User: The target is 5-hydroxyisourate hydrolase from Yarrowia: MERHPITCHILDTTRGRPAENVLCQIYRIGNVSGGPQRATSETEALGKARTNKDGRVALWTLENSFPEFTTAPLPGLYKIRFETEQYFVTAANGDVEKTKSFFPFVDVHFTIPSPADAHYHIPLLISNYSYSTYRGS

The starting minibinder is: HRLTDEEVLVLAVMLERLDEIRDLTAEQLRNVQRIARKSRAKGDLQELLRAYARGESRAALRRQIERIFAKYGGTFFVSSQ

Modelled complex:
Amino acid sequence: MERHPITCHILDTTRGRPAENVLCQIYRIGNVSGGPQRATSETEALGKARTNKDGRVALWTLENSFPEFTTAPLPGLYKIRFETEQYFVTAANGDVEKTKSFFPFVDVHFTIPSPADAHYHIPLLISNYSYSTYRGS
Amino acid sequence: HRLTDEEVLVLAVMLERLDEIRDLTAEQLRNVQRIARKSRAKGDLQELLRAYARGESRAALRRQIERIFAKYGGTFFVSSQ
Repeated sequence: MERHPITCHILDTTRGRPAENVLCQIYRIGNVSGGPQRATSETEALGKARTNKDGRVALWTLENSFPEFTTAPLPGLYKIRFETEQYFVTAANGDVEKTKSFFPFVDVHFTIPSPADAHYHIPLLISNYSYSTYRGS
Repeated sequence: HRLTDEEVLVLAVMLERLDEIRDLTAEQLRNVQRIARKSRAKGDLQELLRAYARGESRAALRRQIERIFAKYGGTFFVSSQ
């Protein structure tokens, strides 16, 4: 499999480039009507990954074996936590002014309905004092 | 043909400049030019960057950005501050 069913892409508007090495944690925090009723957690990540040099997460390191997560999107209520503050600290390369960030992290919540599409892509544009997301493809 | 995330990044960087009333940094400009050169929307993105370099008004640049979004089937999303 080239990629997991849920992917994300972080881009840094302060620098005009992809955001490399951002820690991302994905959670399945709820069930949805008509979908599988599985255990959920608001505190235990389903998986983790760091963005590559292109700012992308295609494959997650899963905390537990979730075969259905790797083959198709499992309906549910999801959150991805992006550790953006730590990214800016590292990206500033010692420049204190560029380490400042309004947000300690960014959480993006989204729903995968039943029936689900084949793939979900979550882009995130970040700067030290703003973020934006949109429905990706 | 929808915009890639990198192409959206170019437009987002330009929009931030317009909203915050400041020039692009040298780093921002280098990076967005690199993206534009490799883009399937190269003509539109390079023309936008040339318009910026010529000192076109904020209103003109915003309209050009909106036209690019419209051309490739995009819309502005609400950003958080």

Expert: Every structure and outcome here is a computed prediction of the interface, not a laboratory measurement.

User: How does swapping the binder's glutamate 6 to histidine, asparagine 31 to tyrosine and serine 80 to valine affect recognition of the target?

Expert: Predicted recognition suffers badly, so the starting design remains the baseline. There, Glu6 in helix 1 forms a salt bridge with target Arg56, and Asn31 in helix 2 hydrogen-bonds to the backbone of target Arg15. Loop residue Ser80 has no steady contact. The variant cannot be placed reliably, perhaps because those polar links are disrupted.

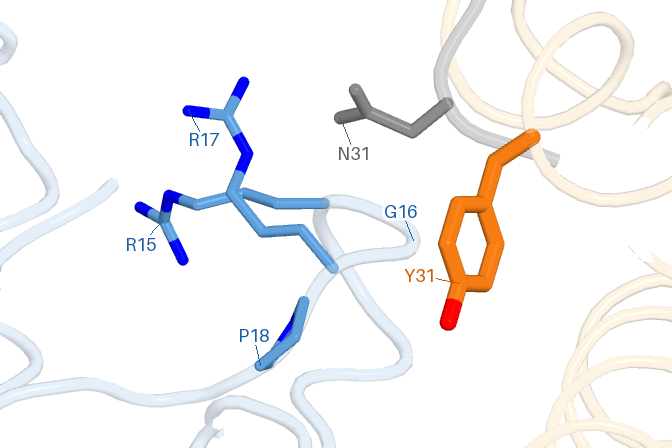
Asparagine 31 to tyrosine near target Arg15, Gly16 and Arg17, with the old side chain gray, the new one orange and the target's residues blue. These views use one predicted model apiece and draw its polar contacts as dashes; some don't hold up in repeat predictions, and the text doesn't count them.

User: Is alanine 12 to glutamine with arginine 17 to alanine an improvement or a regression?

Expert: A large predicted improvement, and this becomes the baseline. Both swaps lie in helix 1. Ala12 only grazes target Thr13 and Leu125, whereas the longer Gln12 rests against Thr13, possibly filling a gap. Binder position 17 has no steady contact either way, but may still contribute. Elsewhere, binder Asp5 gains contact with target Pro123, while Asn31 loses target Arg17.

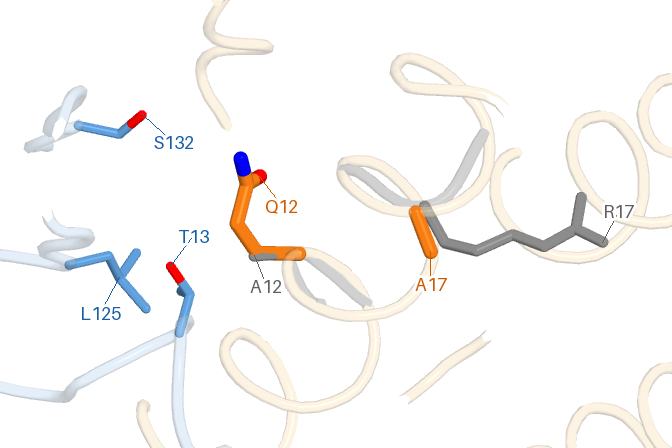
Alanine 12 to glutamine and arginine 17 to alanine, with target Thr13, Leu125 and Ser132.

User: Say what aspartate 5 to leucine with glutamine 28 to serine does to the interaction.

Expert: It loosens the modelled interaction greatly, leaving no dependable pose. Asp5 in helix 1 hydrogen-bonds to target His9, His121 and Tyr134, and Gln28 in helix 2 to the backbone of target Thr13 and Thr14. Leucine's side chain cannot make such bonds, and serine may be too short to replace glutamine.

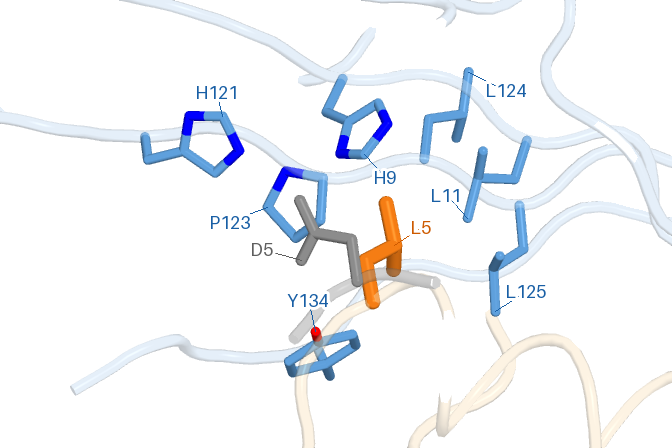
Aspartate 5 to leucine among target His9, His121 and Tyr134.

User: Would glutamate 6 to aspartate, valine 8 to threonine and leucine 9 to valine be expected to raise or lower binding?

Expert: Lower it, most likely by a lot. In the baseline's first helix, Glu6 pairs with target Arg56, Val8 leans on target Tyr134, and Leu9 nestles among target Leu11, Thr13, Gly16, Arg17 and Leu125. The variant finds no clear placement. These swaps look conservative, but shortening two side chains and making another polar may spoil the fit.

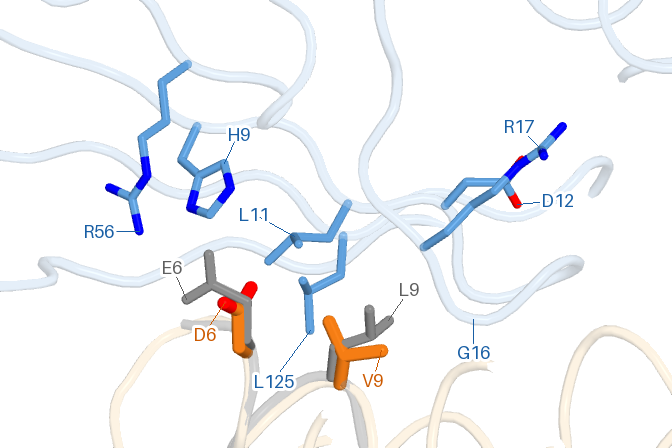
Leucine 9 to valine and glutamate 6 to aspartate, with target Leu11, Arg56 and Leu125.

User: Help me understand the effect on recognition of aspartate 5 to serine, glutamine 12 to arginine and glutamate 27 to aspartate.

Expert: Recognition is predicted to suffer greatly, and the new contacts are uncertain. Serine may be unable to reproduce Asp5's hydrogen bonds, and arginine brings bulk and charge where Gln12 meets target Thr13. In helix 2, Glu27 lies against target Arg15, which a shorter aspartate might not reach.

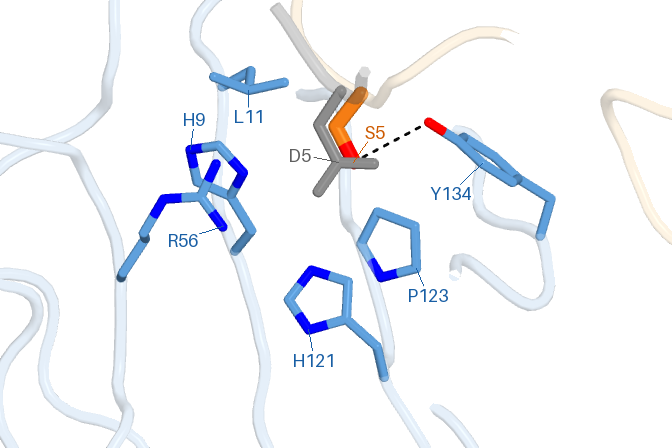
Aspartate 5 to serine beside target His9, His121 and Tyr134.

User: Do glutamate 6 to leucine, glutamate 16 to lysine and valine 32 to threonine make an improvement or a regression?

Expert: Neither; predicted binding is on par, and the swaps are not carried forward. Leu6 trades the salt bridge for packing against target Leu11 and Pro18. In helix 1, Glu16 hydrogen-bonds to target Thr13, whereas Lys16 bonds to target Ser130. Position 32 in helix 2 skims target Gly16 either way. Binder Asn31 regains target Arg17, and Gln12 loses target Thr13. The gains plausibly offset the losses.

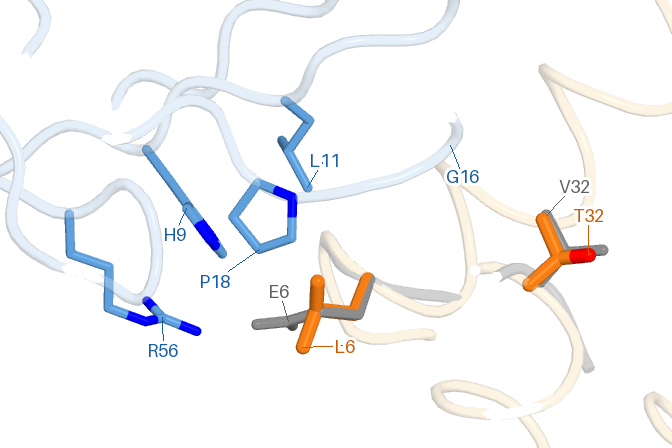
Glutamate 6 to leucine and valine 32 to threonine, with target Leu11, Gly16, Pro18 and Arg56.

User: What do glutamate 16 to glutamine, glutamine 28 to leucine and asparagine 31 to aspartate do to the interaction?

Expert: They loosen it sharply in the prediction, and no trustworthy pose emerges. All three original residues hydrogen-bond to the target loop running from Thr13 to Arg15. Leucine removes one polar amide, and aspartate lacks asparagine's hydrogen-bond donor, so the hold on this loop probably weakens.

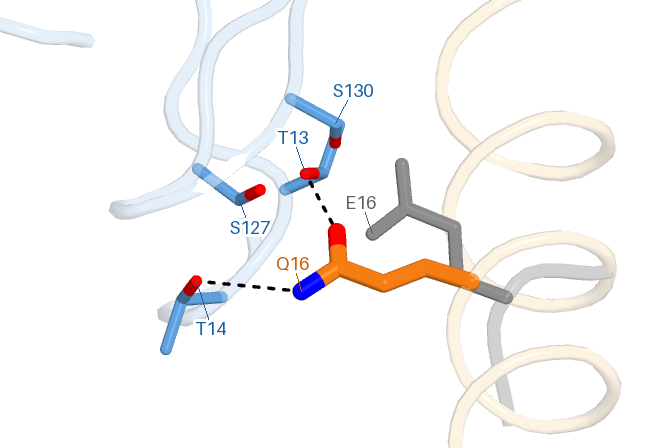
Glutamate 16 to glutamine near target Thr13, Thr14 and Ser130.

User: Would leucine 9 to alanine, glutamine 12 to phenylalanine and asparagine 31 to aspartate raise or lower binding?

Expert: Lower it steeply, according to the prediction, with the binder's placement unresolved. Alanine gives up most of the side chain that meets target Leu11 and Leu125, phenylalanine may crowd target Thr13, and aspartate may lose the bond to the target's Arg15 backbone. This step cannot separate those effects.

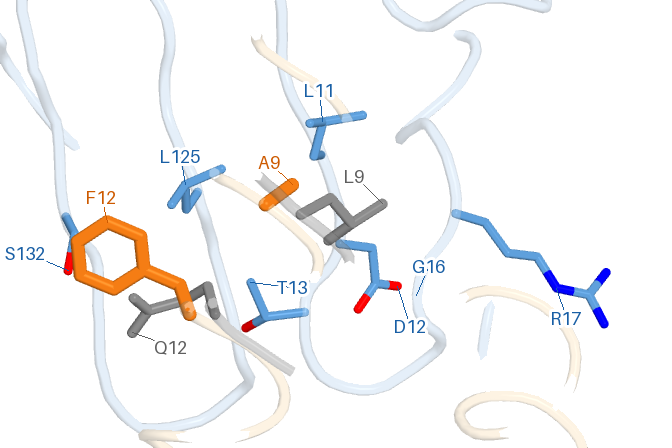
Leucine 9 to alanine and glutamine 12 to phenylalanine, with target Leu11, Thr13 and Leu125.

User: I wonder how leucine 9 to glutamate with glutamate 27 to lysine affects recognition.

Expert: Computed recognition suffers severely, with no convincing pose. Glutamate puts a charge where Leu9 sits against the target's nonpolar Leu11 and Leu125, and burying a charge is usually costly. Lysine may also be repelled by target Arg15, which Glu27 touches in the baseline.

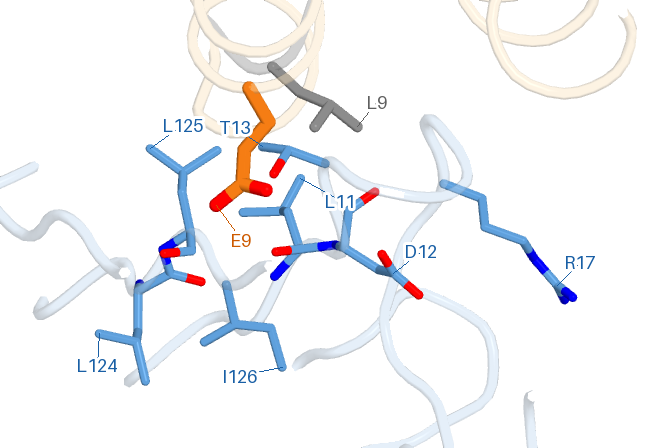
Leucine 9 to glutamate, laid onto the baseline's pose, near target Leu11, Thr13 and Leu125.

User: Is the variant with valine 8 to isoleucine, arginine 34 to alanine and threonine 75 to proline an improvement or a regression?

Expert: A predicted improvement, and it becomes the baseline. Ile8 keeps valine's contact with target Tyr134 while adding a carbon. In the binder's loop, Thr75 only brushes that tyrosine, whereas Pro75 settles against it. Position 34 in helix 2 has no steady contact before or after. More nonpolar packing around the ring may explain the gain, though no swap is tested alone.

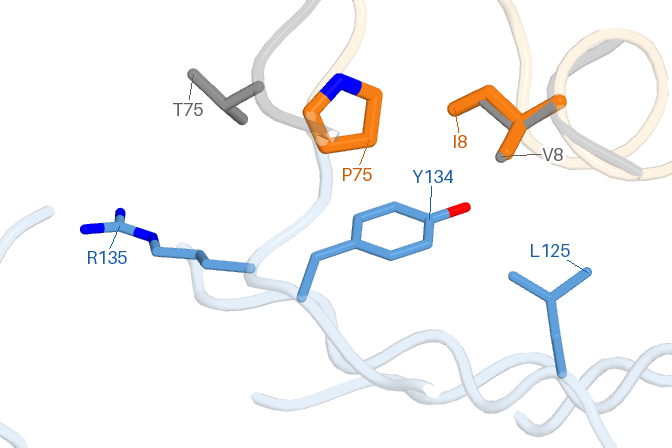
Valine 8 to isoleucine and threonine 75 to proline, with target Leu125 and Tyr134.

User: Say what aspartate 5 to leucine with leucine 9 to alanine does to the interaction.

Expert: It is expected to loosen it drastically, and the binder has no settled position. Asp5's bonds to target His9, His121 and Tyr134 become impossible, and Ala9 offers little to target Leu11 and Leu125. A leucine one helical turn earlier apparently cannot make up for this.

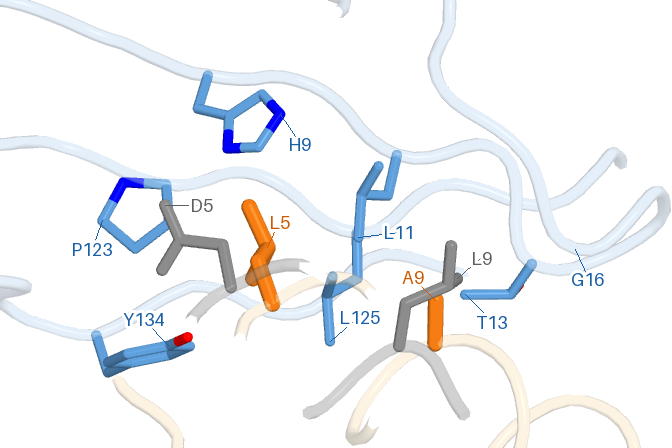
Aspartate 5 to leucine and leucine 9 to alanine, with target His9, Leu11, Leu125 and Tyr134.

User: Relative to the baseline, would glutamate 6 to asparagine with glutamate 27 to serine be expected to raise or lower binding?

Expert: Lower it, most likely. Asn6 loses the salt bridge and only grazes target His9, Leu11, Pro18 and Arg56, while Ser27 scarcely reaches target Arg15. Each swap removes length and negative charge near a target arginine, seemingly with nothing gained in return.

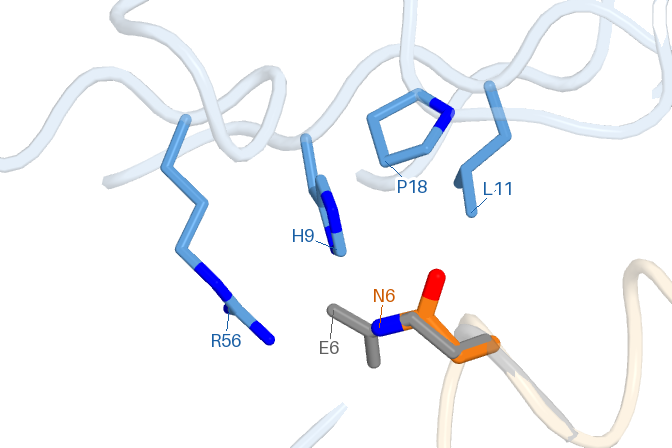
Glutamate 6 to asparagine near target His9, Leu11, Pro18 and Arg56.

User: What happens to recognition with aspartate 5 to glycine, asparagine 31 to phenylalanine and isoleucine 35 to asparagine?

Expert: Modelled recognition suffers heavily, and the new contacts cannot be trusted. Glycine removes Asp5's hydrogen-bonding side chain and may destabilise helix 1. Phenylalanine cannot replace Asn31's bond to the target's Arg15 backbone. Ile35 in helix 2 only brushes target Gly16, so its part is unclear.

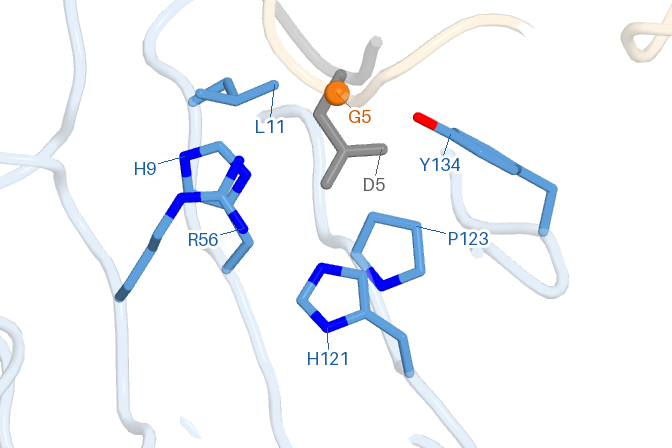
Aspartate 5 to glycine beside target His9, His121 and Tyr134.

User: Is glutamate 16 to histidine with asparagine 31 to methionine an improvement or a regression?

Expert: A large predicted regression, without a reliable pose. In the baseline, Glu16 bonds to target Thr13, while Asn31 bonds to the target's Arg15 backbone and lies against its Gly16 and Arg17. Methionine could supply packing but no equivalent donor, and histidine may lack the reach of glutamate or lysine.

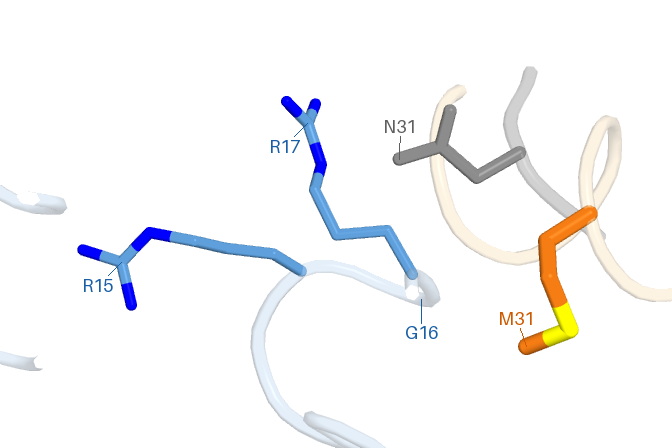
Asparagine 31 to methionine beside target Arg15, Gly16 and Arg17.

User: Tell me what arginine 2 to tyrosine, glutamate 6 to glutamine and valine 13 to isoleucine do to the interaction.

Expert: They loosen the predicted interaction greatly. Binder loop position 2 skims target Ser137 either way, and Ile13 in helix 1 keeps valine's contact with target Thr13. Gln6 loses the salt bridge and hardly meets target Leu11. Binder Asp5, Leu9 and Gln12 also lose contact with target Leu11, Arg17 and Thr13 respectively, suggesting that the helix sits less snugly.

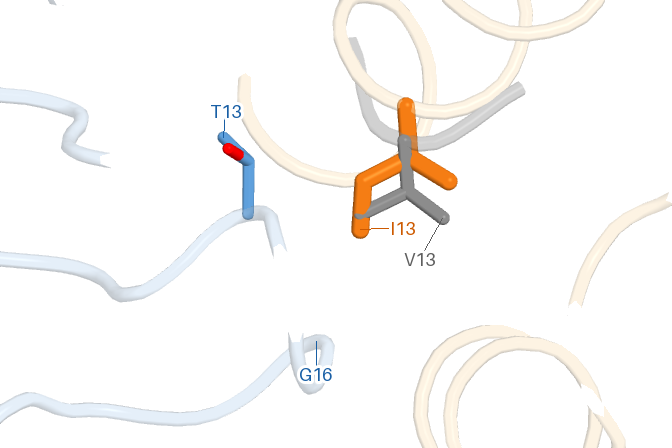
Valine 13 to isoleucine near target Thr13 and Gly16.

User: Would valine 13 to leucine with glutamate 16 to glutamine raise or lower binding?

Expert: Lower it by a wide predicted margin. Leu13 still rests on target Thr13, but Gln16 loses glutamate's hydrogen bond and only grazes target Thr13 and Ser130. Binder Gln12 loses that threonine too. The larger leucine may displace its neighbours, or glutamine may simply be a poorer partner here.

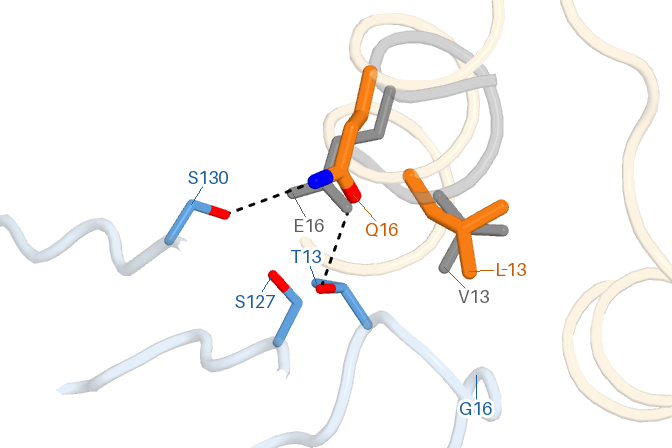
Glutamate 16 to glutamine and valine 13 to leucine, with target Thr13, Gly16 and Ser130.

User: Which design comes out best overall?

Expert: The baseline from the tenth step, predicted to bind far better than the start: HRLTDEEILVLQVMLEALDEIRDLTAEQLRNVQAIARKSRAKGDLQELLRAYARGESRAALRRQIERIFAKYGGPFFVSSQ

It carries valine 8 to isoleucine, alanine 12 to glutamine, arginine 17 to alanine, arginine 34 to alanine and threonine 75 to proline.

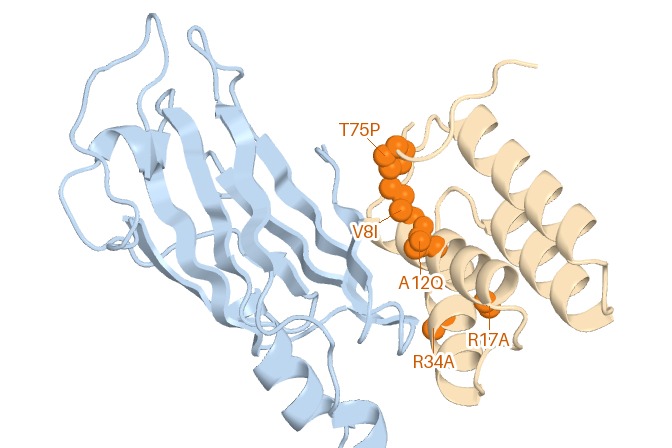
The final complex, with the target pale blue, the binder pale orange and side chains that differ from the start as orange spheres.

User: What does this target want from a binder?

Expert: The predictions favour a first helix with Asp5 hydrogen-bonding to target His9, His121 and Tyr134, and a nonpolar Leu9 against target Leu11 and Leu125. They also favour nonpolar packing around target Tyr134, supplied in the final design by Ile8, Pro75 and Phe76. Binder Gln12, Val13 and Glu16 gather around target Thr13, while the amides of Gln28 and Asn31 bond to the target's backbone from Thr13 to Arg15.

Long acidic side chains at binder positions 6 and 27 suit target Arg56 and Arg15, although a variant with Leu6 and Lys16, which find other contacts, holds level. Every step combines swaps, so individual preferences are inferences. Still, the predictions argue against replacing binder Asp5, Leu9, Gln28 or Asn31, enlarging Val13, or giving up a polar contact without gaining something in its place.